Researcher: Our nanobody covers a mostly helical surface, plus the N-terminal tail, of a DUF3077 domain-containing protein from Pseudomonas.

The target sequence is MPPLSLPDRLPEPHSREDALVTLYSILQSATATAYENADNLTGLNRKVAMGVVHLIEMAQMWIDSVLEKQAIDLTD

The starting nanobody is QVQLQESGGGLVQAGGSLRLSCAASGSSEPIKNWGWYRQAPGKQREFVAISVKKRILYAGSVKGRFTISRDNAKNTVYLQMNSLEPEDTAVYYCNVLHDRREYWGQGTQVTVSA

A model of the two together, with the target as the first chain:
């Protein structure tokens, strides 16, 4: 599967939710990609690379929380 | 190693329906993160739908027309595509995240004629 390349411009999202779910999909792939890189390293280089993995995972957790609040916001 | 096998693509007229399937093998643990992506000629690959644990997410362009579902017993994910439009023409890819790794199917062609 070839990696995504940077487009000249991003398309307009259909909504705030559309932007968030799109971002979720990007970060999901980014975490997996970063982990693959870290898994190919050892010692201090691996530790630094795992730091990036953890930063991306934290960003995912924040978006997860936002998406869950929007879904639960349907209490009425 | 997770292996993915997609099926269900084909040619359909606008307004029609198709159901894509993707079966996963090679995992001893349940797969809990499934997705569908698509890539039209000359365009970047785009997200279509994700099923992760209990959360289901759709791209705005397909919301209300497409439905992702899964059968855990068969280790299979589905994409029901209704009200198809020519703009839905693309190669559709199954995607799995498992143990922090991303796995992709080979893709299945969906062609929607006017």

Modeller: Numbering is sequential along each chain, not by an antibody scheme. All structures and binding outcomes here are computational estimates, and none has been measured.

Researcher: What does Arg100Ala in CDR3 do?

Modeller: Predicted affinity falls sharply. Binder Arg100 lies against target Tyr35 and forms a salt bridge with target Glu57. Alanine lacks both the reach and the charge, and the variant cannot be placed reliably.

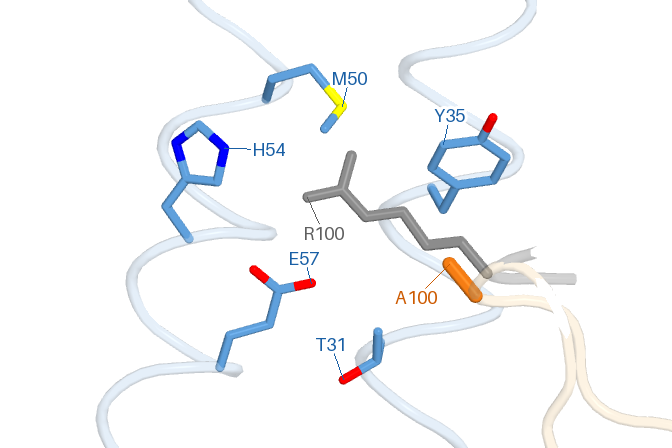
Arg100Ala near target Tyr35 and Glu57, with the old side chain gray, the new one orange and target residues blue. Here and below, any dashes link polar atoms that lie close in one sampled model; only those that persist from model to model count as bonds in the text.

Researcher: And the longer Arg100Met?

Modeller: It is predicted to be strongly deleterious, again with an uncertain binding mode. Methionine is long but cannot pair with Glu57, so the charged tip probably matters.

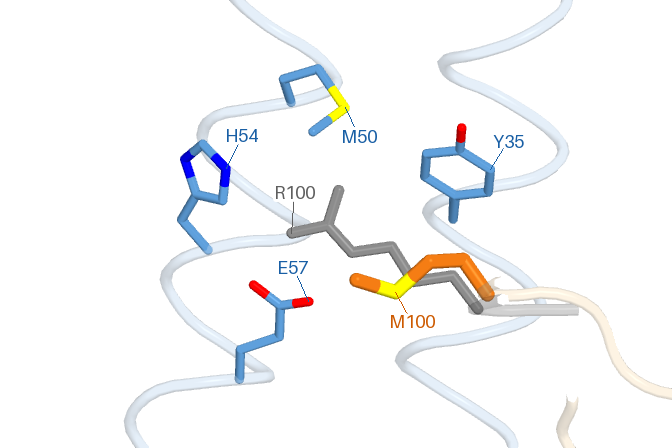
Arg100Met, superposed on the parent's pose, near target Tyr35 and Glu57.

Researcher: What about Leu97Ile with Glu102Trp, both in CDR3?

Modeller: Computed binding goes down. In the parent sequence, Leu97 touches target Gln28 and Glu102 hydrogen-bonds to target Ser29. The new contacts are uncertain, and either replacement could be responsible.

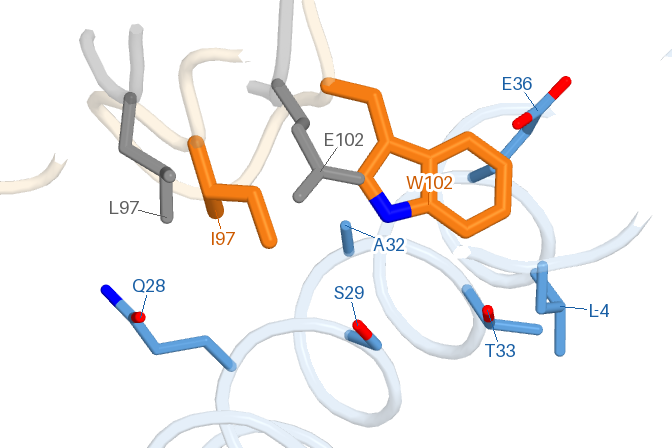
Leu97Ile and Glu102Trp near target Gln28, Ser29 and Ala32.

Researcher: Glu102Asp alone?

Modeller: Predicted affinity falls. Aspartate keeps the charge but is a carbon shorter, so it may not reach Ser29, though the structure is too uncertain to confirm that.

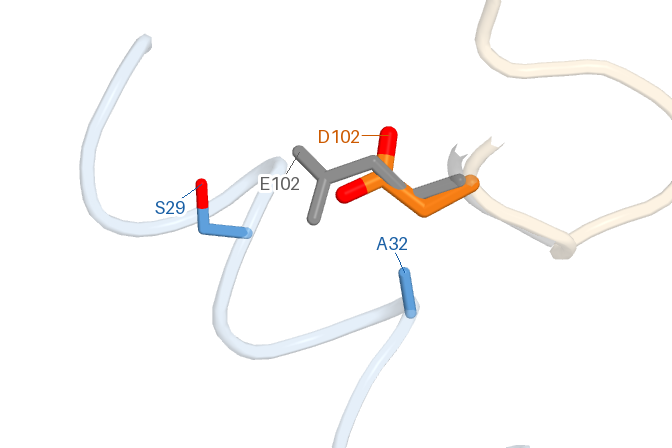
Glu102Asp beside target Ser29 and Ala32.

Researcher: How do Leu97Ser, Asp99Gly and Arg100His fare together?

Modeller: They are predicted to be deleterious, and no dependable structure emerges. Asp99 only grazes target Tyr35, so disturbing Leu97's contact with Gln28 or Arg100's salt bridge seems the likelier cause.

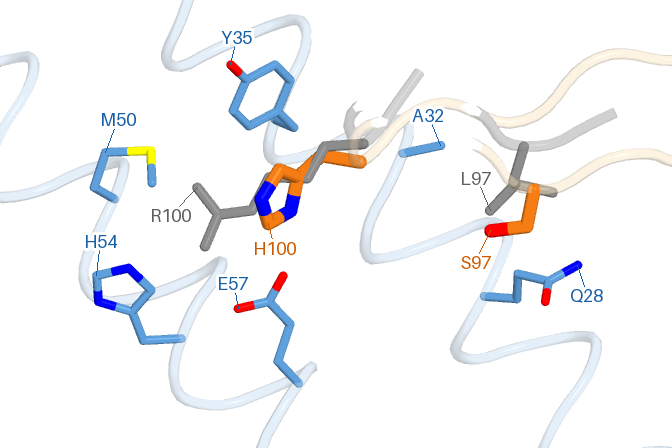
Leu97Ser and Arg100His near target Gln28, Tyr35 and Glu57.

Researcher: What happens with Ile50Val in CDR2 and Leu97Phe?

Modeller: Predicted affinity rises, making this the parent sequence. Phe97 keeps the Gln28 contact and extends to target Thr31, suggesting that a broad ring covers this helix better. Position 50 moves from target Ser25 to Val21, and framework Tyr37 now hydrogen-bonds to Ser25, although binder Asn33 loses its bond to Gln28. Neither replacement is isolated here.

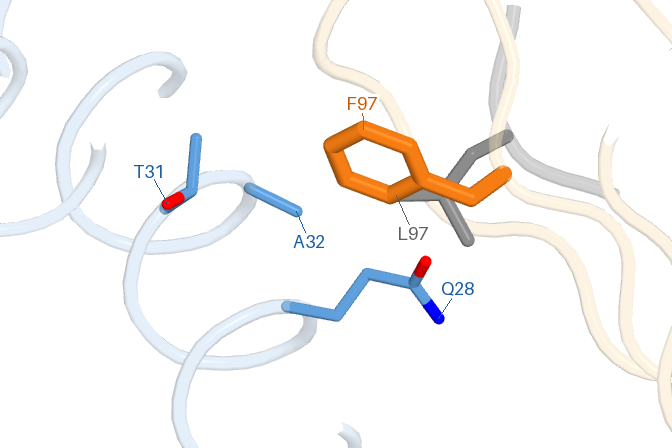
Leu97Phe beside target Gln28, Thr31 and Ala32.

Researcher: And Ser28Ile and Glu29Asp in CDR1, with the reversal Val50Ile?

Modeller: The set is predicted to be neutral, so Val50 stays. Neither CDR1 position contacts the target consistently, and isoleucine meets Val21 as valine does. That hints that Phe97 contributes more than Val50 to the earlier gain.

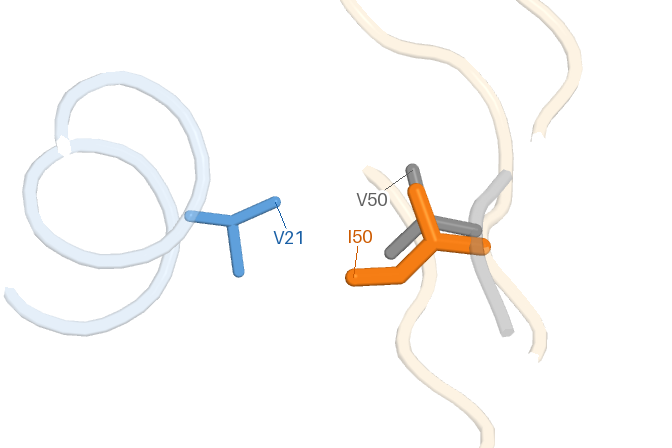
Val50Ile beside target Val21.

Researcher: What about Arg55Lys in CDR2 with Phe97Arg?

Modeller: Computed binding goes down steeply, and the nanobody shifts. Arg55 pairs with target Glu68 and touches Ala71, whereas lysine turns to target Glu17 and Val21. Arg97 hydrogen-bonds to Ser25 but gives up Thr31. The new polar contacts apparently do not make up for the old arrangement.

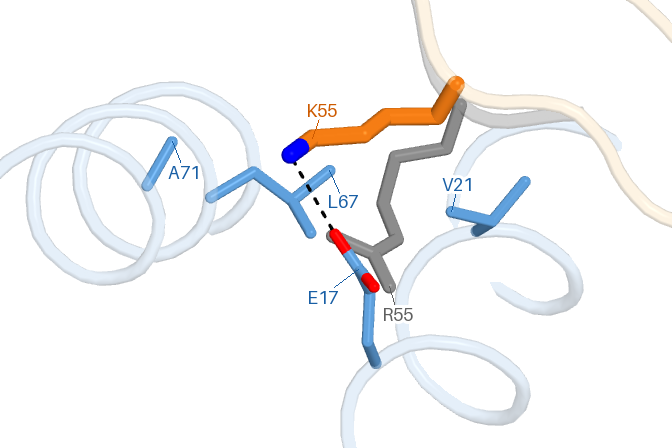
Arg55Lys near target Glu17, Val21 and Ala71, with the parent superposed on the new pose.

Researcher: Ser28Ile by itself?

Modeller: Predicted affinity holds level, and serine stays. Neither side chain makes a lasting contact with the target.

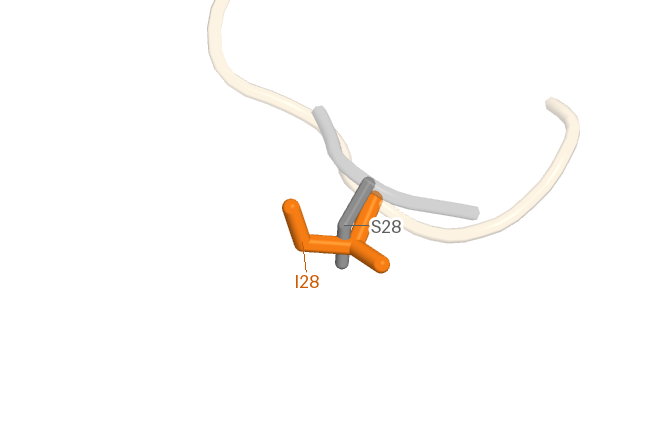
Ser28Ile, with no target residue close enough to draw.

Researcher: What do Arg55Leu, Ala59Lys and Glu102Ser do?

Modeller: Predicted affinity falls a long way. Leu55 rests on target Leu67 and Ala71 but cannot form the Glu68 salt bridge. Ser102 loses the Ser29 hydrogen bond and only brushes Ala32, while Lys59 in CDR2 stays peripheral. Binder Gly60 also loses its backbone bond to target Asp18. These polar losses plausibly add up.

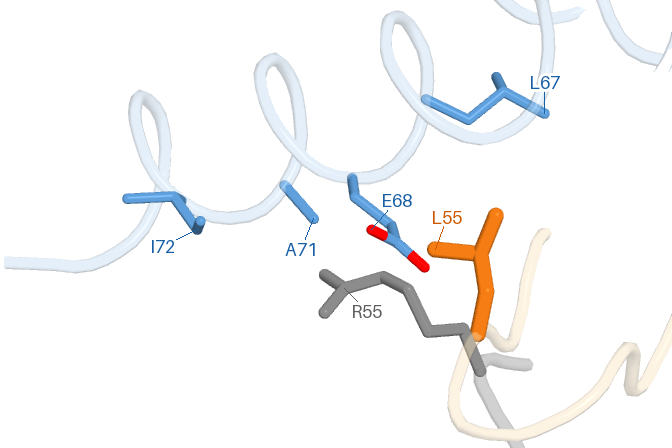
Arg55Leu beside target Leu67, Glu68 and Ala71.

Researcher: And Arg55Ile, Phe97His and Arg101Lys?

Modeller: The combination is predicted to be highly deleterious. It alters the Glu68 partner, the ring over Gln28 and Thr31, and CDR3's salt bridge to target Asp39 at once. Without a trustworthy structure, the effects cannot be separated.

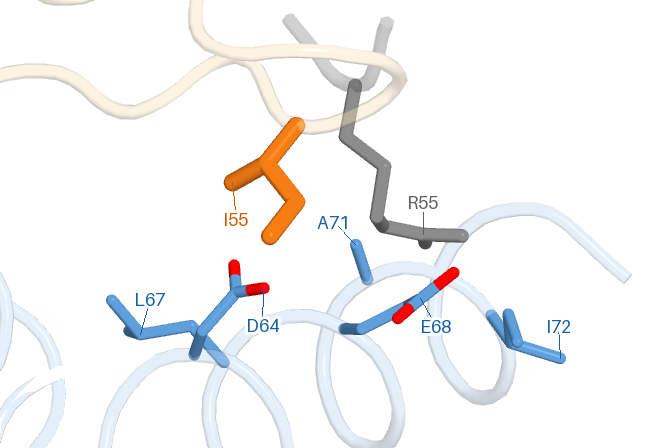
Arg55Ile near target Asp64, Leu67, Glu68 and Ala71.

Researcher: What about Lys53Gly in CDR2?

Modeller: Computed binding is essentially unchanged, and lysine is retained. Glycine gives up a salt bridge to target Asp64, while binder Arg101 gains contact with Tyr35. That bridge appears dispensable.

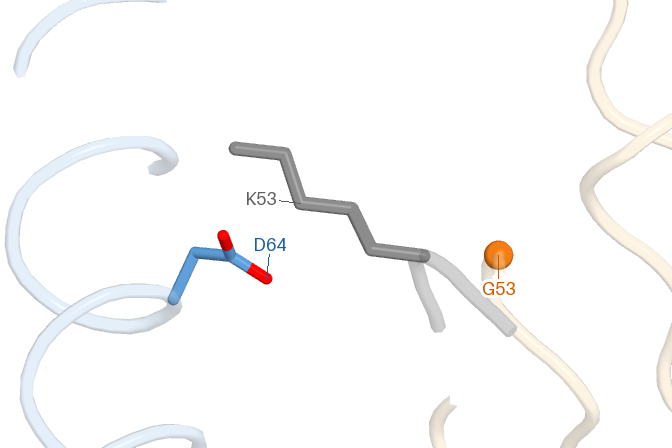
Lys53Gly near target Asp64.

Researcher: How about Lys53Met, Arg55Asn and Glu102Gln?

Modeller: Predicted affinity falls. Met53 leaves Asp64, and Asn55 touches Glu68 without pairing charges, although binder Lys54 takes up that role. Gln102 preserves the Ser29 hydrogen bond. Since Lys53 seems expendable, losing Arg55 is a reasonable suspect, but Gln102 is not cleared.

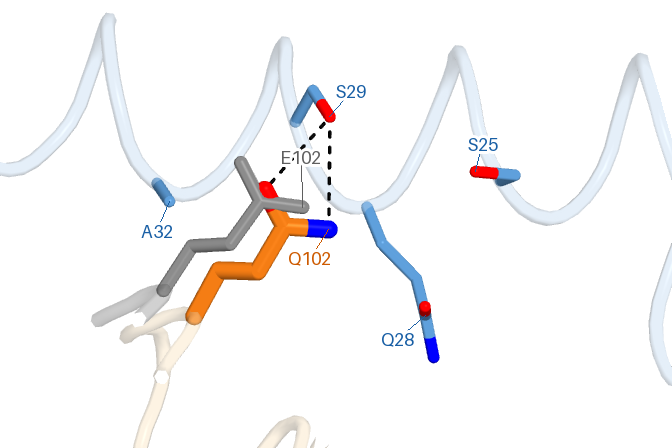
Glu102Gln near target Gln28, Ser29 and Ala32.

Researcher: And Glu102Tyr?

Modeller: It is predicted to be deleterious. Tyrosine hydrogen-bonds to both Gln28 and Ser29 and reaches target Leu4 and Ala32. But the nanobody shifts, separating its Tyr37 from Ser25 and its Gln44 from target Pro7. The bulky ring may gain local contacts at the expense of the overall fit.

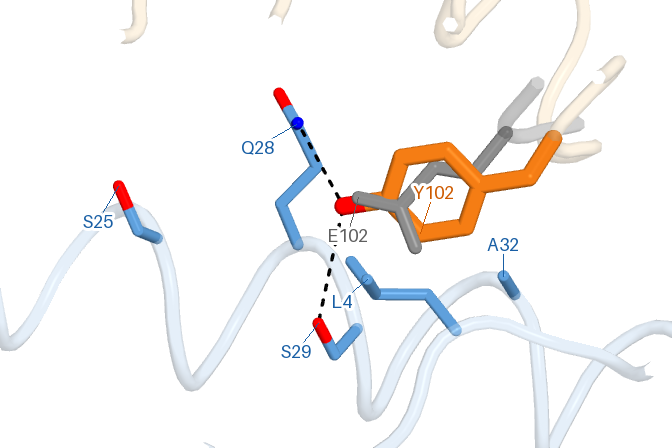
Glu102Tyr among target Leu4, Gln28, Ser29 and Ala32.

Researcher: What about Lys32Asp in CDR1, with Val52Arg and Ile56Pro in CDR2?

Modeller: Computed binding goes up, and all three enter the parent sequence. Arg52 keeps valine's contact with target Tyr24 and adds salt bridges to Asp64 and Glu68. Its long stem and positive tip seem well suited to an aromatic ring beside an acidic patch. Binder Asn33 also gains hydrogen bonds to Tyr24 and Gln28. Positions 32 and 56 make no stable target contact, but could contribute through charge or loop shape.

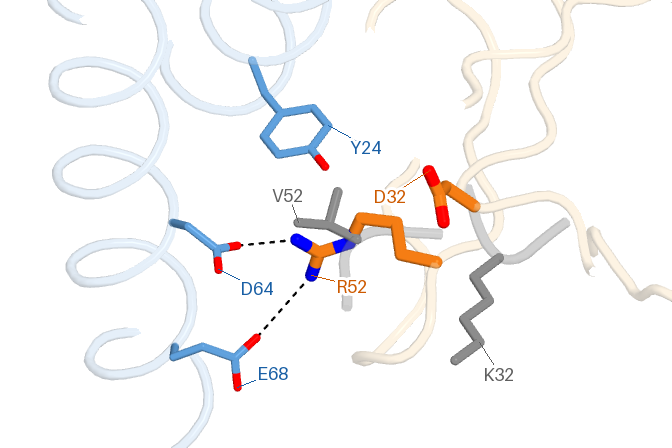
Val52Arg and Lys32Asp, with target Tyr24, Asp64 and Glu68.

Researcher: Glu29Asp on this background?

Modeller: Predicted affinity stays about the same, so glutamate remains. Neither acid engages the target consistently.

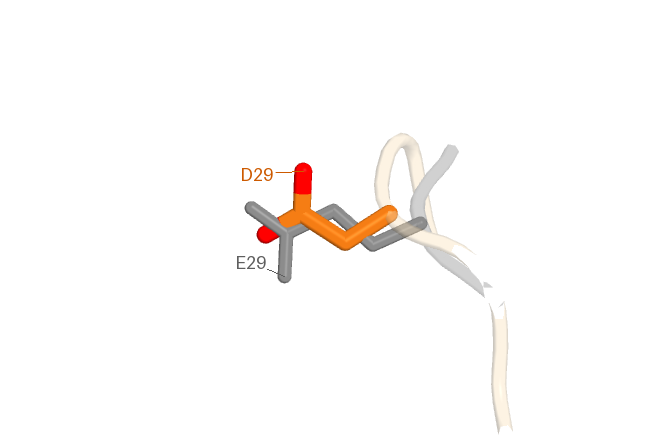
Glu29Asp, with no target residue near enough to show.

Researcher: And Phe97Asp with Arg101Lys?

Modeller: Computed binding goes down heavily. Asp97 hydrogen-bonds to Gln28 but abandons the ring's contacts with Thr31 and Ala32. Lys101 still touches Tyr35 yet misses Asp39, despite its positive charge. Binder Asn33 loses its hydrogen bonds too. Both replacements may contribute.

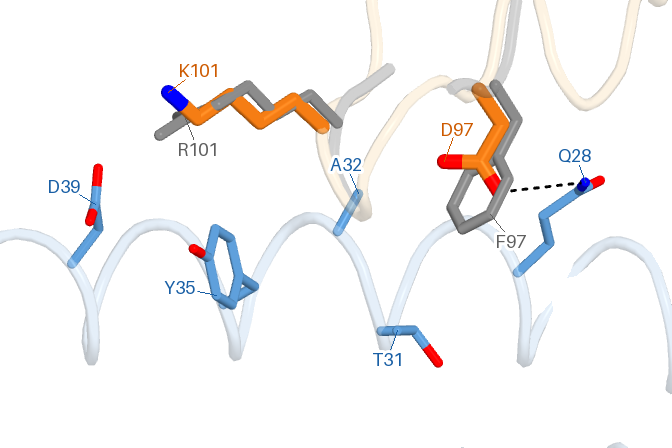
Phe97Asp and Arg101Lys near target Gln28, Thr31, Ala32, Tyr35 and Asp39.

Researcher: What does Ser28Ile do in the current parent sequence?

Modeller: Here it is predicted to be beneficial, and it is kept. Binder Ile28 still makes no regular target contact. Arg52 gains a hydrogen bond to Tyr24, but the contacts do not explain why a replacement that is neutral on the earlier background helps on this one.

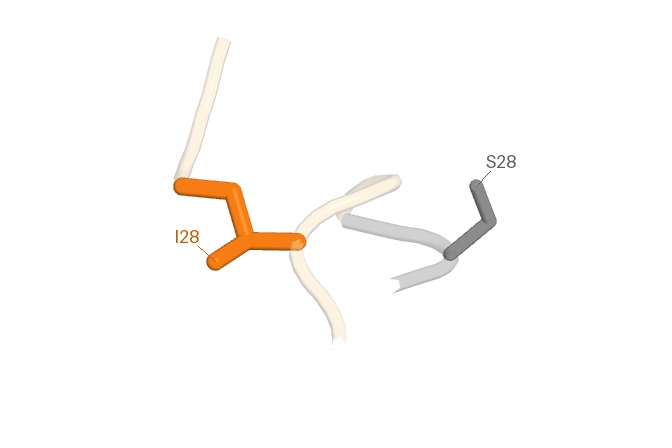
Ser28Ile, with the parent superposed on the new pose and no target residue close enough to draw.

Researcher: Which design comes out best overall?

Modeller: That last variant, carrying Ser28Ile, Lys32Asp, Ile50Val, Val52Arg, Ile56Pro and Leu97Phe. Its predicted binding is far better than the starting nanobody's, and its interface is modelled with confidence.

Its sequence is QVQLQESGGGLVQAGGSLRLSCAASGSIEPIDNWGWYRQAPGKQREFVAVSRKKRPLYAGSVKGRFTISRDNAKNTVYLQMNSLEPEDTAVYYCNVFHDRREYWGQGTQVTVSA

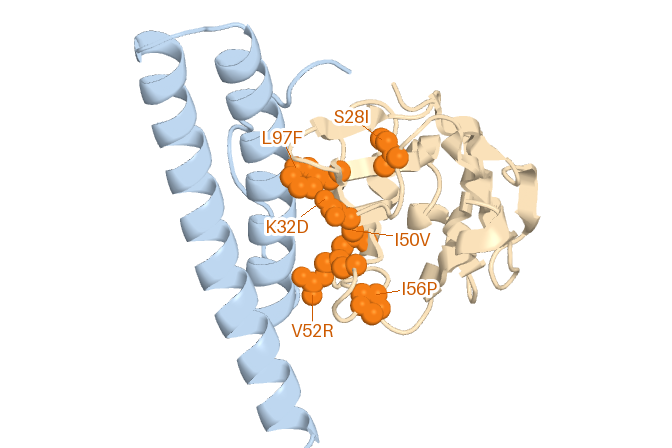
The final complex, with the target pale blue, the binder pale orange and side chains that differ from the start as orange spheres.

Researcher: So what does this target want from a binder?

Modeller: The predictions favor long, positive side chains facing its acidic residues: Arg100 at target Glu57, Arg101 at Asp39, and Arg52 and Arg55 around Asp64 and Glu68. The evidence is clearest for Arg100, since the others change only in combinations. On the central helix, they favor Phe97 over target Gln28, Thr31 and Ala32, and Glu102 reaching Ser29.

Unvaried binder residues complete the modelled interface. Asn33 hydrogen-bonds to target Tyr24 and Gln28, Phe47 and Leu57 cover Val21, and framework Gln44, Arg45, Tyr93 and Trp104 hold the target's N-terminal tail. Binder positions 29, 50 and 53 appear more tolerant.

The predictions argue against removing the charge at 100, or shortening or enlarging the side chain at 102. More tentatively, they disfavor polar residues at 97 and any substitute for arginine at 55 or 101, even lysine.